Designing a minibinder against a DUF4280 domain-containing protein

A threonine at the very end of the target chain marked one edge of the binding site, a patch of loops mixing charged and small hydrophobic residues. The target was a DUF4280 domain-containing protein from Actinomycetes, and the binder had 75 residues. All structures were modeled, so every effect on binding is a prediction rather than a measurement.

Target: MPGYLLTTATVATCPHGGSASFTASQDRVLADGAPVLVVSDSTTIAGCPFMVGNVASPCTTVRWQAPAVRVTAGDPVLLDTSVGLCLSAASAPQGTLQISTNQSKVEGT

Starting binder: SSERNTITGKFKASTPEELKAQMEEFAKEAEAQPSFKDVFNLEQLGGSDKDEITQLFIKMQEEITDKVEELRAAS

Co-folded model of the target and the binder:
């Protein structure tokens, strides 16, 4: 299924309300004016309030799955159909990243 | 200077910074054009597949950026 490329301007949150921050490894390739993200790019989460009992277990990082299979920018690009696993500091999966805003001009598979 | 004019002649820029700005503007216009494939001469790719068009768009941005950086390093 085709999807739209993710960029540094993409707005996304973990299921608990933490905000994603994207670091692009390059600024040469743009989509809708912002650098395109690839599967190897770092994605972090800030401000996640998730608790397990009374112990804080905030989402802090994202592990990406299902990047593009045909479109690359050195590495496979990330799409709005890709799956971002939100991980705690102990690398425990705590849900999937939820994309609320993304560009709708450049798509791929 | 003649190397600089060769590159800037394609994009009508007088500095590497202006050329980069024109490359970014070109990329936005190409995304919005109904005949995107005509702008990028997709005949060499053998089709009009959306993934091939997107891949060409990415490749062109990389090549233009590389050329601008070569000109800055040479000046």
């Amino acid at each position: 299924m085709p999807g739209y490329l993710l960029t540094t301007a993409t707005v996304a949150t973990c299921p608990h309300g933490g905000s994603a921050s994207f670091t692009a490894s390059q600024d040469r390739v743009l989509a809708d004016g912002a650098p395109v993200l690839v599967v190897s790019d770092s994605t972090t989460i800030a401000g996640c309030p998730f608790m397990v009992g009374n112990v804080a277990s905030p989402c802090t990082t994202v592990r990406w799955q299902a990047p593009a299979v045909r479109v690359t920018a050195g590495d496979p690009v990330l799409l709005d159909t890709s799956v971002g696993l939100c991980l705690s500091a102990a690398s425990a999966p705590q849900g999937t990243l939820q994309i609320s805003t993304n560009q709708s001009k450049v798509e791929g598979t | 200077s003649s190397e600089r004019n060769t590159i800037t002649g394609k994009f009508k820029a007088s500095t590497p910074e202006e050329l980069k700005a024109q490359m970014e503007e070109f990329a936005k216009e190409a995304e919005a054009q109904p005949s995107f494939k005509d702008v990028f001469n997709l005949e060499q790719l053998g089709g009009s597949d959306k993934d091939e068009i997107t891949q060409l768009f990415i490749k062109m941005q990389e090549e233009i950026t590389d050329k601008v950086e070569e000109l800055r390093a040479a000046s």

The binder initially engaged the site mainly through its second helix. Each variant was made from the best design so far and compared with it.

The first variant, E31K/E52V, altered binder Glu31, which had no stable contact, and Glu52, which grazed target Arg70. It was predicted to weaken binding. No reliable pose emerged, which such sparse contacts did not explain.

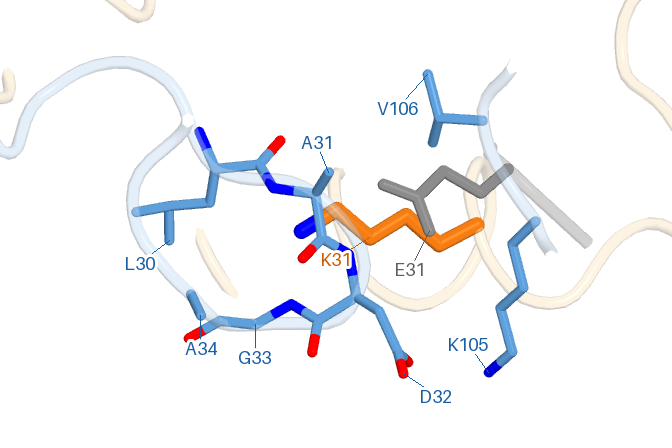
E31K on the earlier pose near target Asp32 and Lys105, with the old side chain gray, the new one orange and target residues blue. Only one of the repeated predictions is pictured each time, with dashes for its possible hydrogen bonds; some don't hold up in repeat predictions, and the text doesn't count them.

In D51N/Q61H, binder Asp51 had salt-bridged target Arg70, rested against Val71 and hydrogen-bonded to Thr109, while binder Gln61 had contacted target Val29 and the Leu30 backbone. The predicted effect was negative. The binder's placement became uncertain, perhaps through lost charge or altered hydrogen-bond geometry.

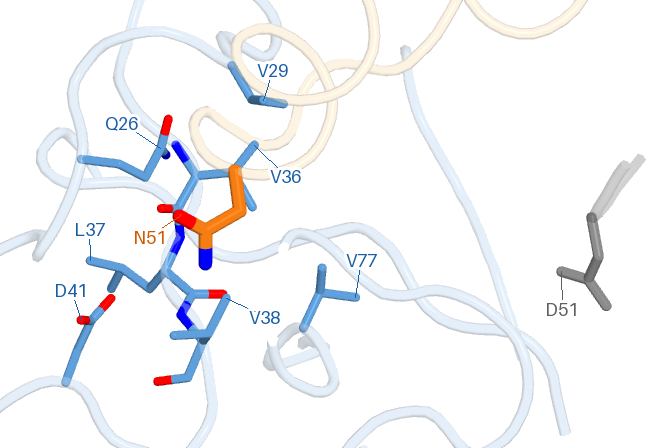
D51N on the earlier pose, with target Gln26, Val29 and Asp41.

Q55E/Q61E replaced the binder glutamines that hydrogen-bonded to the target backbone at Thr72 and Leu30, respectively. This was predicted to diminish binding. No dependable pose was found, possibly because glutamate cannot donate hydrogen bonds to backbone carbonyls as glutamine can.

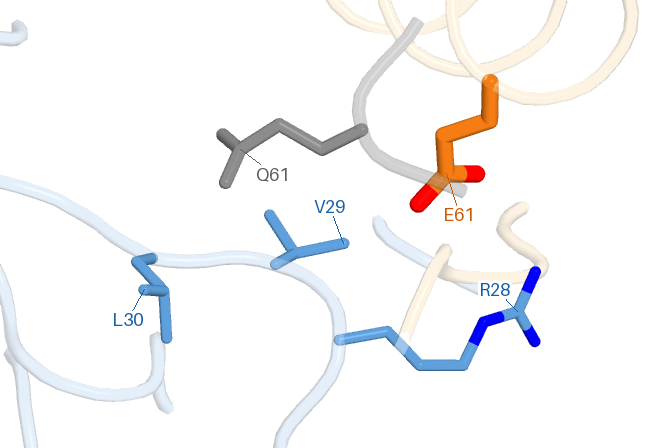
Q61E on the earlier pose, beside target Arg28, Val29 and Leu30.

Binder Ile58 lay against target Val29 and Ala73, and binder Asp66 formed a salt bridge with target Arg28. Changing both, in I58L/D66S, was predicted to be deleterious. The complex was poorly defined; either the reshaped hydrophobic side chain or the missing acid could have been responsible.

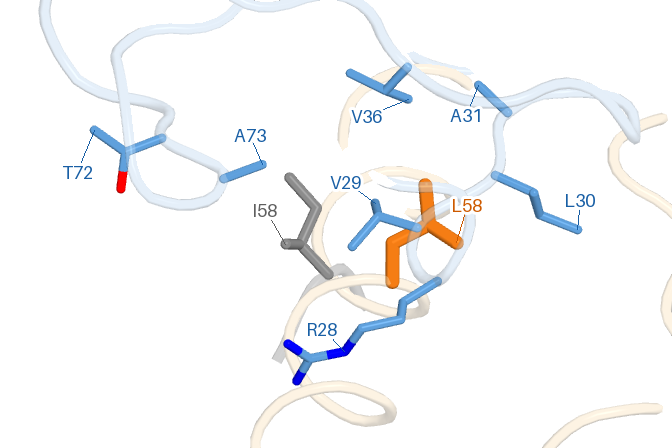
I58L on the earlier pose, near target Val29 and Ala73.

E52Y/Q55R enlarged binder Glu52, at the fringe of target Arg70, and Gln55, the partner of the target's Thr72 backbone. The pair was predicted to weaken binding. Without a trustworthy pose, the loss of the glutamine's hydrogen bond was only a possible cause.

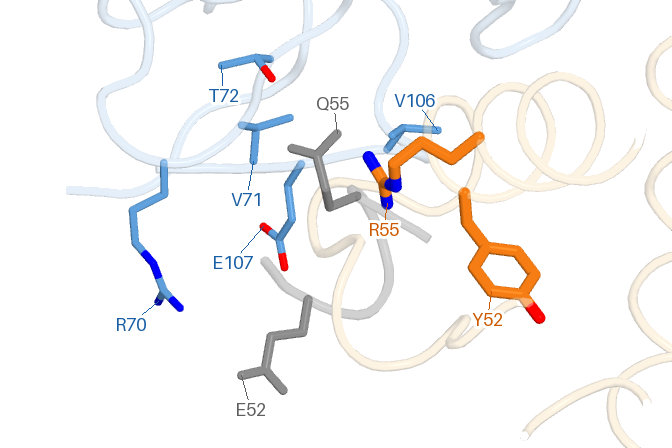
E52Y/Q55R on the earlier pose, with target Arg70, Val71 and Thr72.

E24D/F57I shortened binder Glu24, which lacked steady contacts, and replaced Phe57, which brushed target Leu30 and Val106. Its predicted effect was negative. The binder found no clear position, and the original contacts offered little explanation.

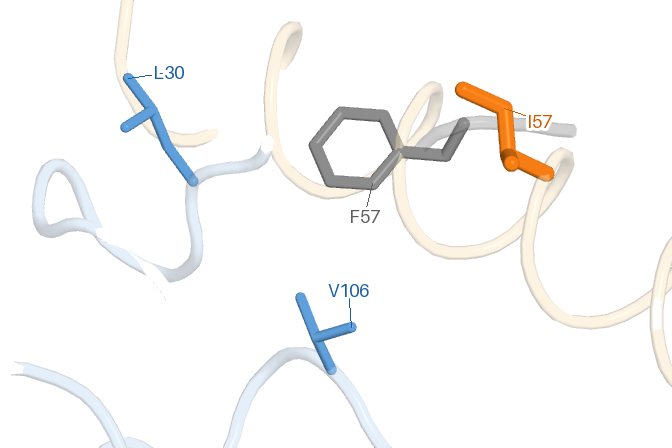
F57I with target Leu30 and Val106.

D51N/E52P changed binder Asp51, bonded to target Arg70 and Thr109, and its lightly engaged neighbor Glu52. The combination was predicted to diminish binding. The pose was again unresolved; besides the lost charge, proline may have disturbed the helix.

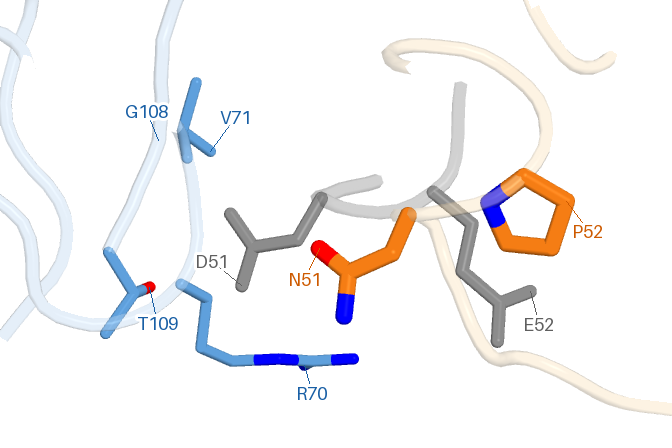
D51N/E52P on the earlier pose, near target Arg70 and Thr109.

In T65V/E70A, binder Thr65 had only skimmed target Arg28, and binder Glu70 had made no lasting contact. The variant was predicted to strengthen binding and became the best design so far. The pose shifted and Val65 settled against target Arg28, while Ala70 stayed free of the target. A methyl in place of a hydroxyl plausibly suited the arginine's aliphatic stem, although neither substitution was tested alone.

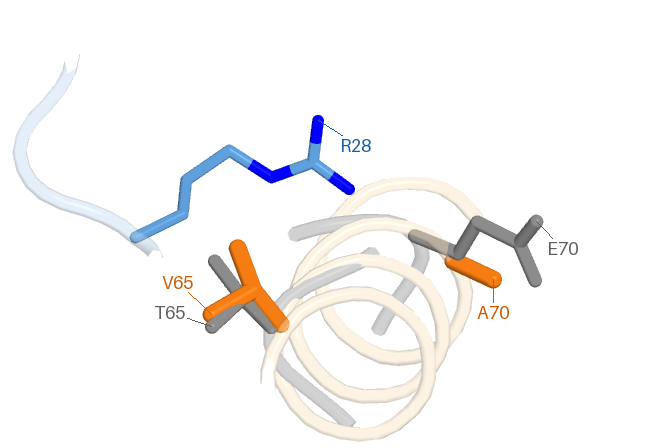
T65V/E70A with target Arg28.

D38P/L45Q altered binder Asp38, in the second strand, and Leu45, in a loop, neither of which steadily touched the target. It was predicted to boost binding greatly, and both substitutions were carried forward. Pro38 merely grazed target Leu30 and Gln45 made no stable contact, but the pose moved. Binder Lys37 gained a salt bridge with target Asp27, and binder Gln44 hydrogen-bonded to the target backbone at Lys105 and Glu107. Binder Asp49 lost its salt bridge to target Arg70, and binder Glu62 released target Arg28. The benefit thus seemed indirect, perhaps arising from better positioning of the strand.

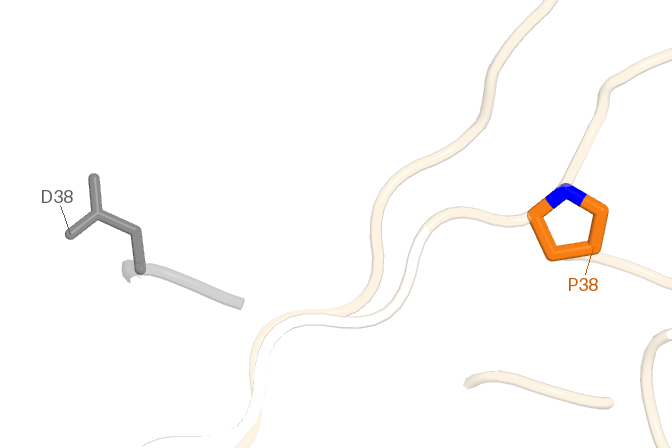
D38P with the old binder laid onto the new pose, and no target residue close enough to draw.

In this new pose, binder Asp51 nestled among target Arg70, Val71, Gly108 and Thr109, still hydrogen-bonded to Thr109. Binder Thr54 met target Leu5, Val71 and Val106 and bonded to the Glu107 backbone. D51F/T54Y was predicted to be strongly deleterious. No credible pose remained, suggesting that aromatic rings were too bulky here.

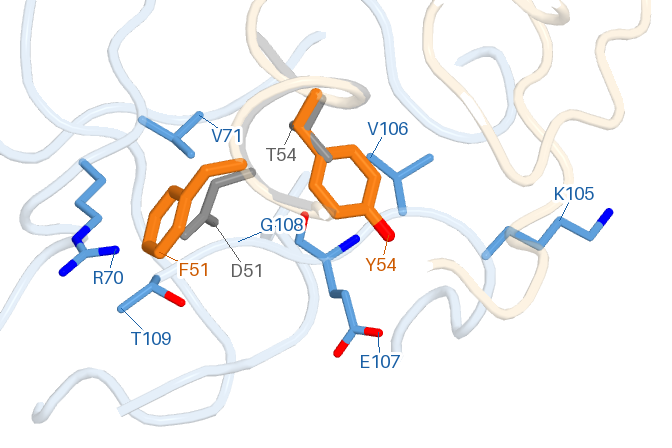
D51F/T54Y on the earlier pose, with target Val71, Val106 and Thr109.

N41H/D66E replaced binder Asn41, which contacted target Asp32 and the Gly33 backbone, and Asp66, paired with target Arg28. The predicted effect was sharply negative. The pose shifted, and neither new residue held a contact. Retaining the negative charge at position 66 was apparently insufficient, at least alongside His41.

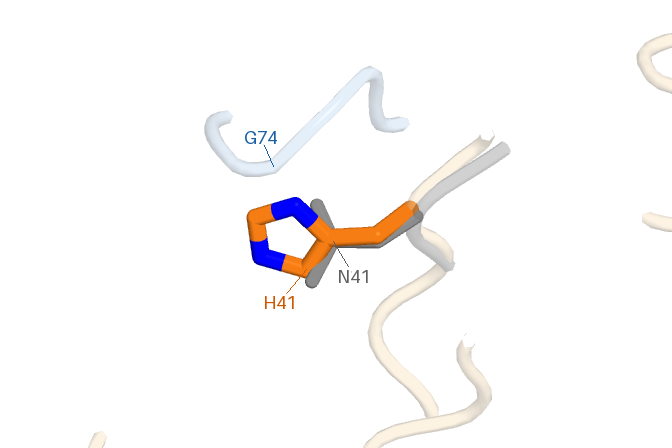
N41H with the old binder laid onto the new pose, near target Gly74.

E43M/D51N changed binder Glu43, which lay along target Lys105, and Asp51, the partner of target Thr109. It was predicted to weaken binding considerably. In a shifted pose, Asn51 kept the hydrogen bonds to Thr109, but Met43 disengaged. Binder Glu62 regained target Arg28, while the bonds made by binder Lys37 and Gln44 disappeared. Detachment of the strand may have been the main cost.

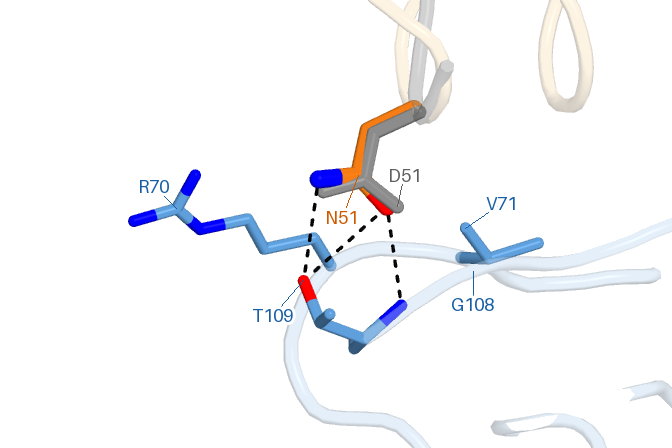
D51N with target Arg70, Val71, Gly108 and Thr109.

I58R/D66T removed the binder isoleucine facing target Val29 and Ala73 and the aspartate facing target Arg28. The predicted effect was large and negative. No convincing pose formed, perhaps because a long, charged side chain fitted the hydrophobic patch poorly and threonine could not form the salt bridge.

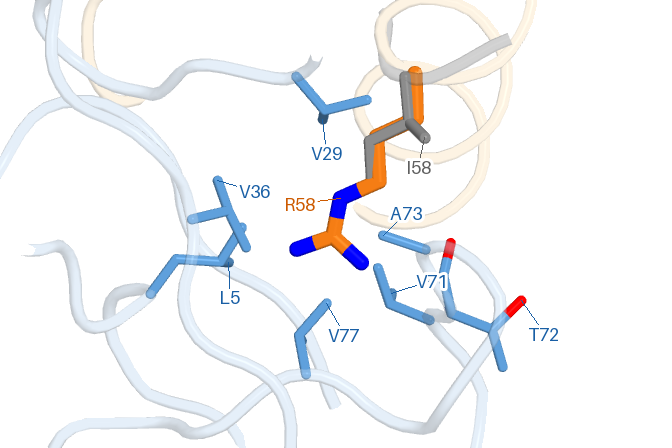
I58R on the earlier pose, among target Leu5, Val29 and Ala73.

Binder Asp66 and Glu69 both formed salt bridges with target Arg28. Their replacement in D66N/E69K was predicted to diminish binding severely. Asn66 only grazed Arg28, and Lys69 brushed target Asp27 and Arg28. Binder Lys37 also lost target Asp27, and binder Glu62 left target Val29. The arginine had probably benefited from the acidic surroundings.

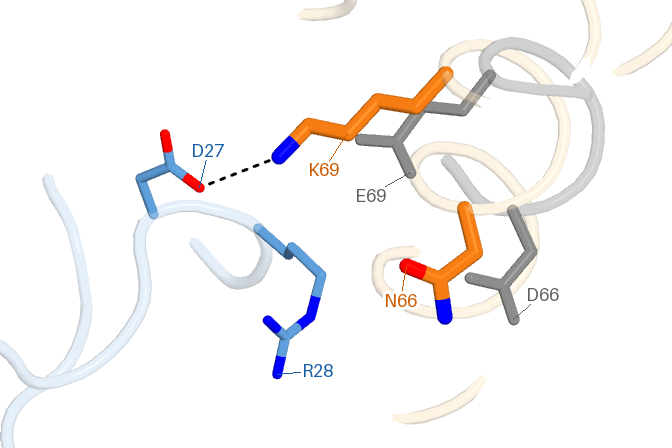
D66N/E69K with target Asp27 and Arg28.

Q44Y/D51Q altered binder Gln44, bonded to the target backbone at Lys105 and Glu107, and Asp51, bonded to target Thr109. This was predicted to be highly deleterious. The binder moved, leaving both new residues without stable contacts; its Gln55 lost target Thr72, and its Ile58 lost target Ala73. Larger side chains may have disrupted the fit around the target's terminal segment.

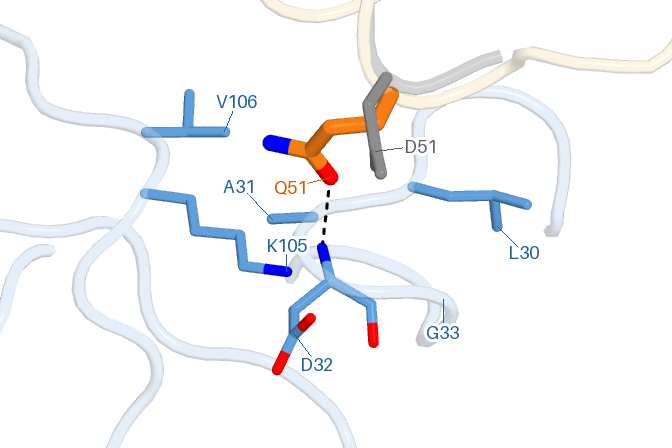
D51Q with the old binder laid onto the new pose, near target Leu30, Asp32 and Lys105.

In E43L/T54S, binder Glu43 had contacted target Lys105, and binder Thr54 had sat among target Leu5, Val71 and Val106. The variant was predicted to weaken binding greatly. Its pose was indeterminate. Serine lacks threonine's methyl group and leucine offers lysine no opposite charge, so either could have contributed.

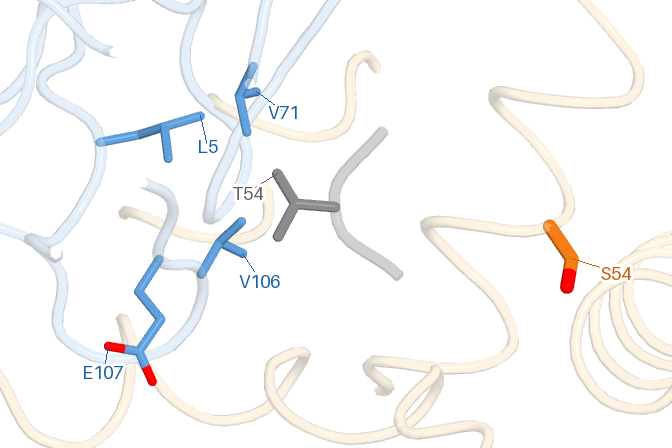
T54S on the earlier pose, with target Leu5, Val71, Val106 and Glu107.

L42H/I58L exchanged binder Leu42, which rested on target Val106, and Ile58, which covered target Val29 and Ala73. The predicted effect was negative. His42 only brushed target Lys105 and Val106, while Leu58 kept Val29 but traded Ala73 for Leu5. Both changes may have loosened the hydrophobic fit.

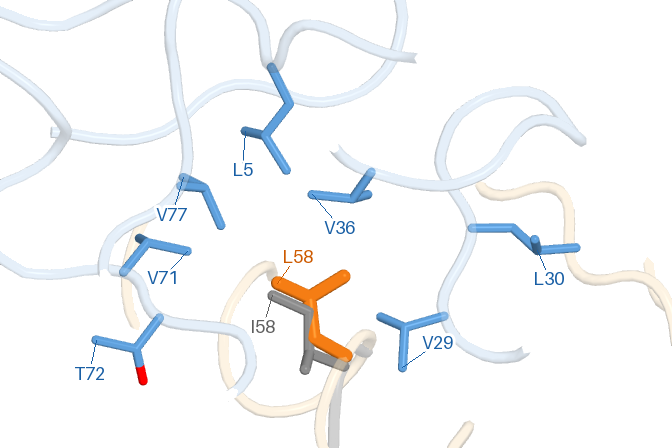
I58L with target Leu5, Val29 and Val71.

F40Y/Q61Y changed binder Phe40, which leaned on target Leu30, and Gln61, which contacted target Val29 and Leu30 and bonded to the latter's backbone. It was predicted to diminish binding substantially. No secure pose was obtained, possibly because the tyrosines crowded Leu30 or its backbone hydrogen bond was lost.

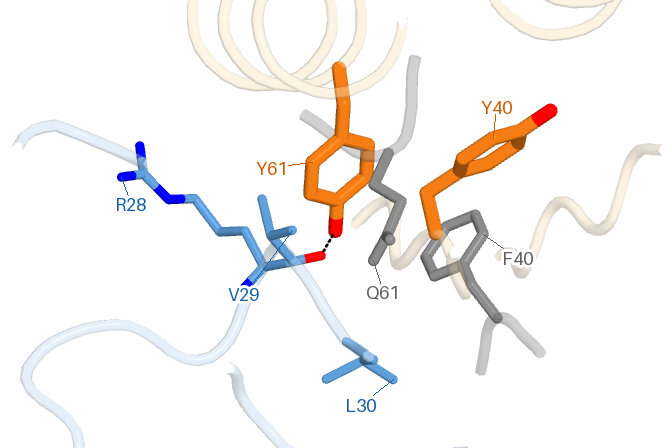
F40Y/Q61Y on the earlier pose, beside target Arg28, Val29 and Leu30.

The best design overall carried D38P/L45Q/T65V/E70A. It had a confidently modeled interface and was predicted to bind far more strongly than the starting design.

Final binder: SSERNTITGKFKASTPEELKAQMEEFAKEAEAQPSFKPVFNLEQQGGSDKDEITQLFIKMQEEIVDKVEALRAAS

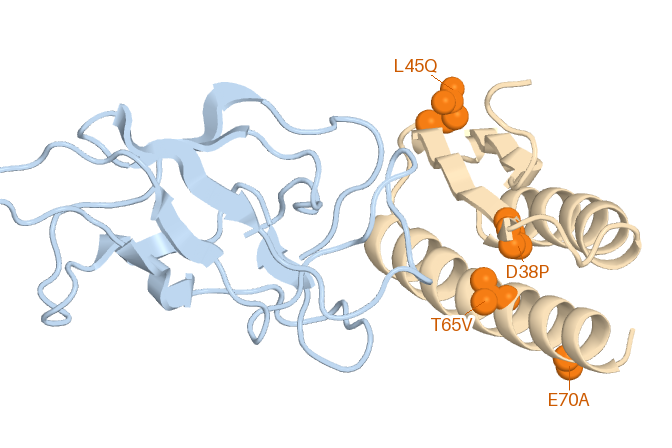
The final complex, with the target pale blue, the binder pale orange and side chains differing from the start as orange spheres.

Because substitutions came in pairs, individual preferences remained inferences. The predictions favored a binder engaging the target with both helix and strand. On the helix, they favored acidic Asp66 and Glu69 with nonpolar Val65 around target Arg28, and branched Ile58 against target Val29 and Ala73. Compact Asp51 and Thr54 suited the target's terminal segment, while Gln55 and Gln61 supplied hydrogen bonds to the target backbone.

On the strand, the favored pose had Pro38 and the nearby loop residue Gln45. It set binder Lys37 against target Asp27, hydrophobic Phe40 and Leu42 against target Leu30 and Val106, and Glu43 beside target Lys105, with Asn41 and Gln44 bonding to the target backbone. The predictions argued against bulky residues at binder positions 51, 54 and 61, charge at 58, nonpolar replacements at 43, and removal of the acids facing target Arg28.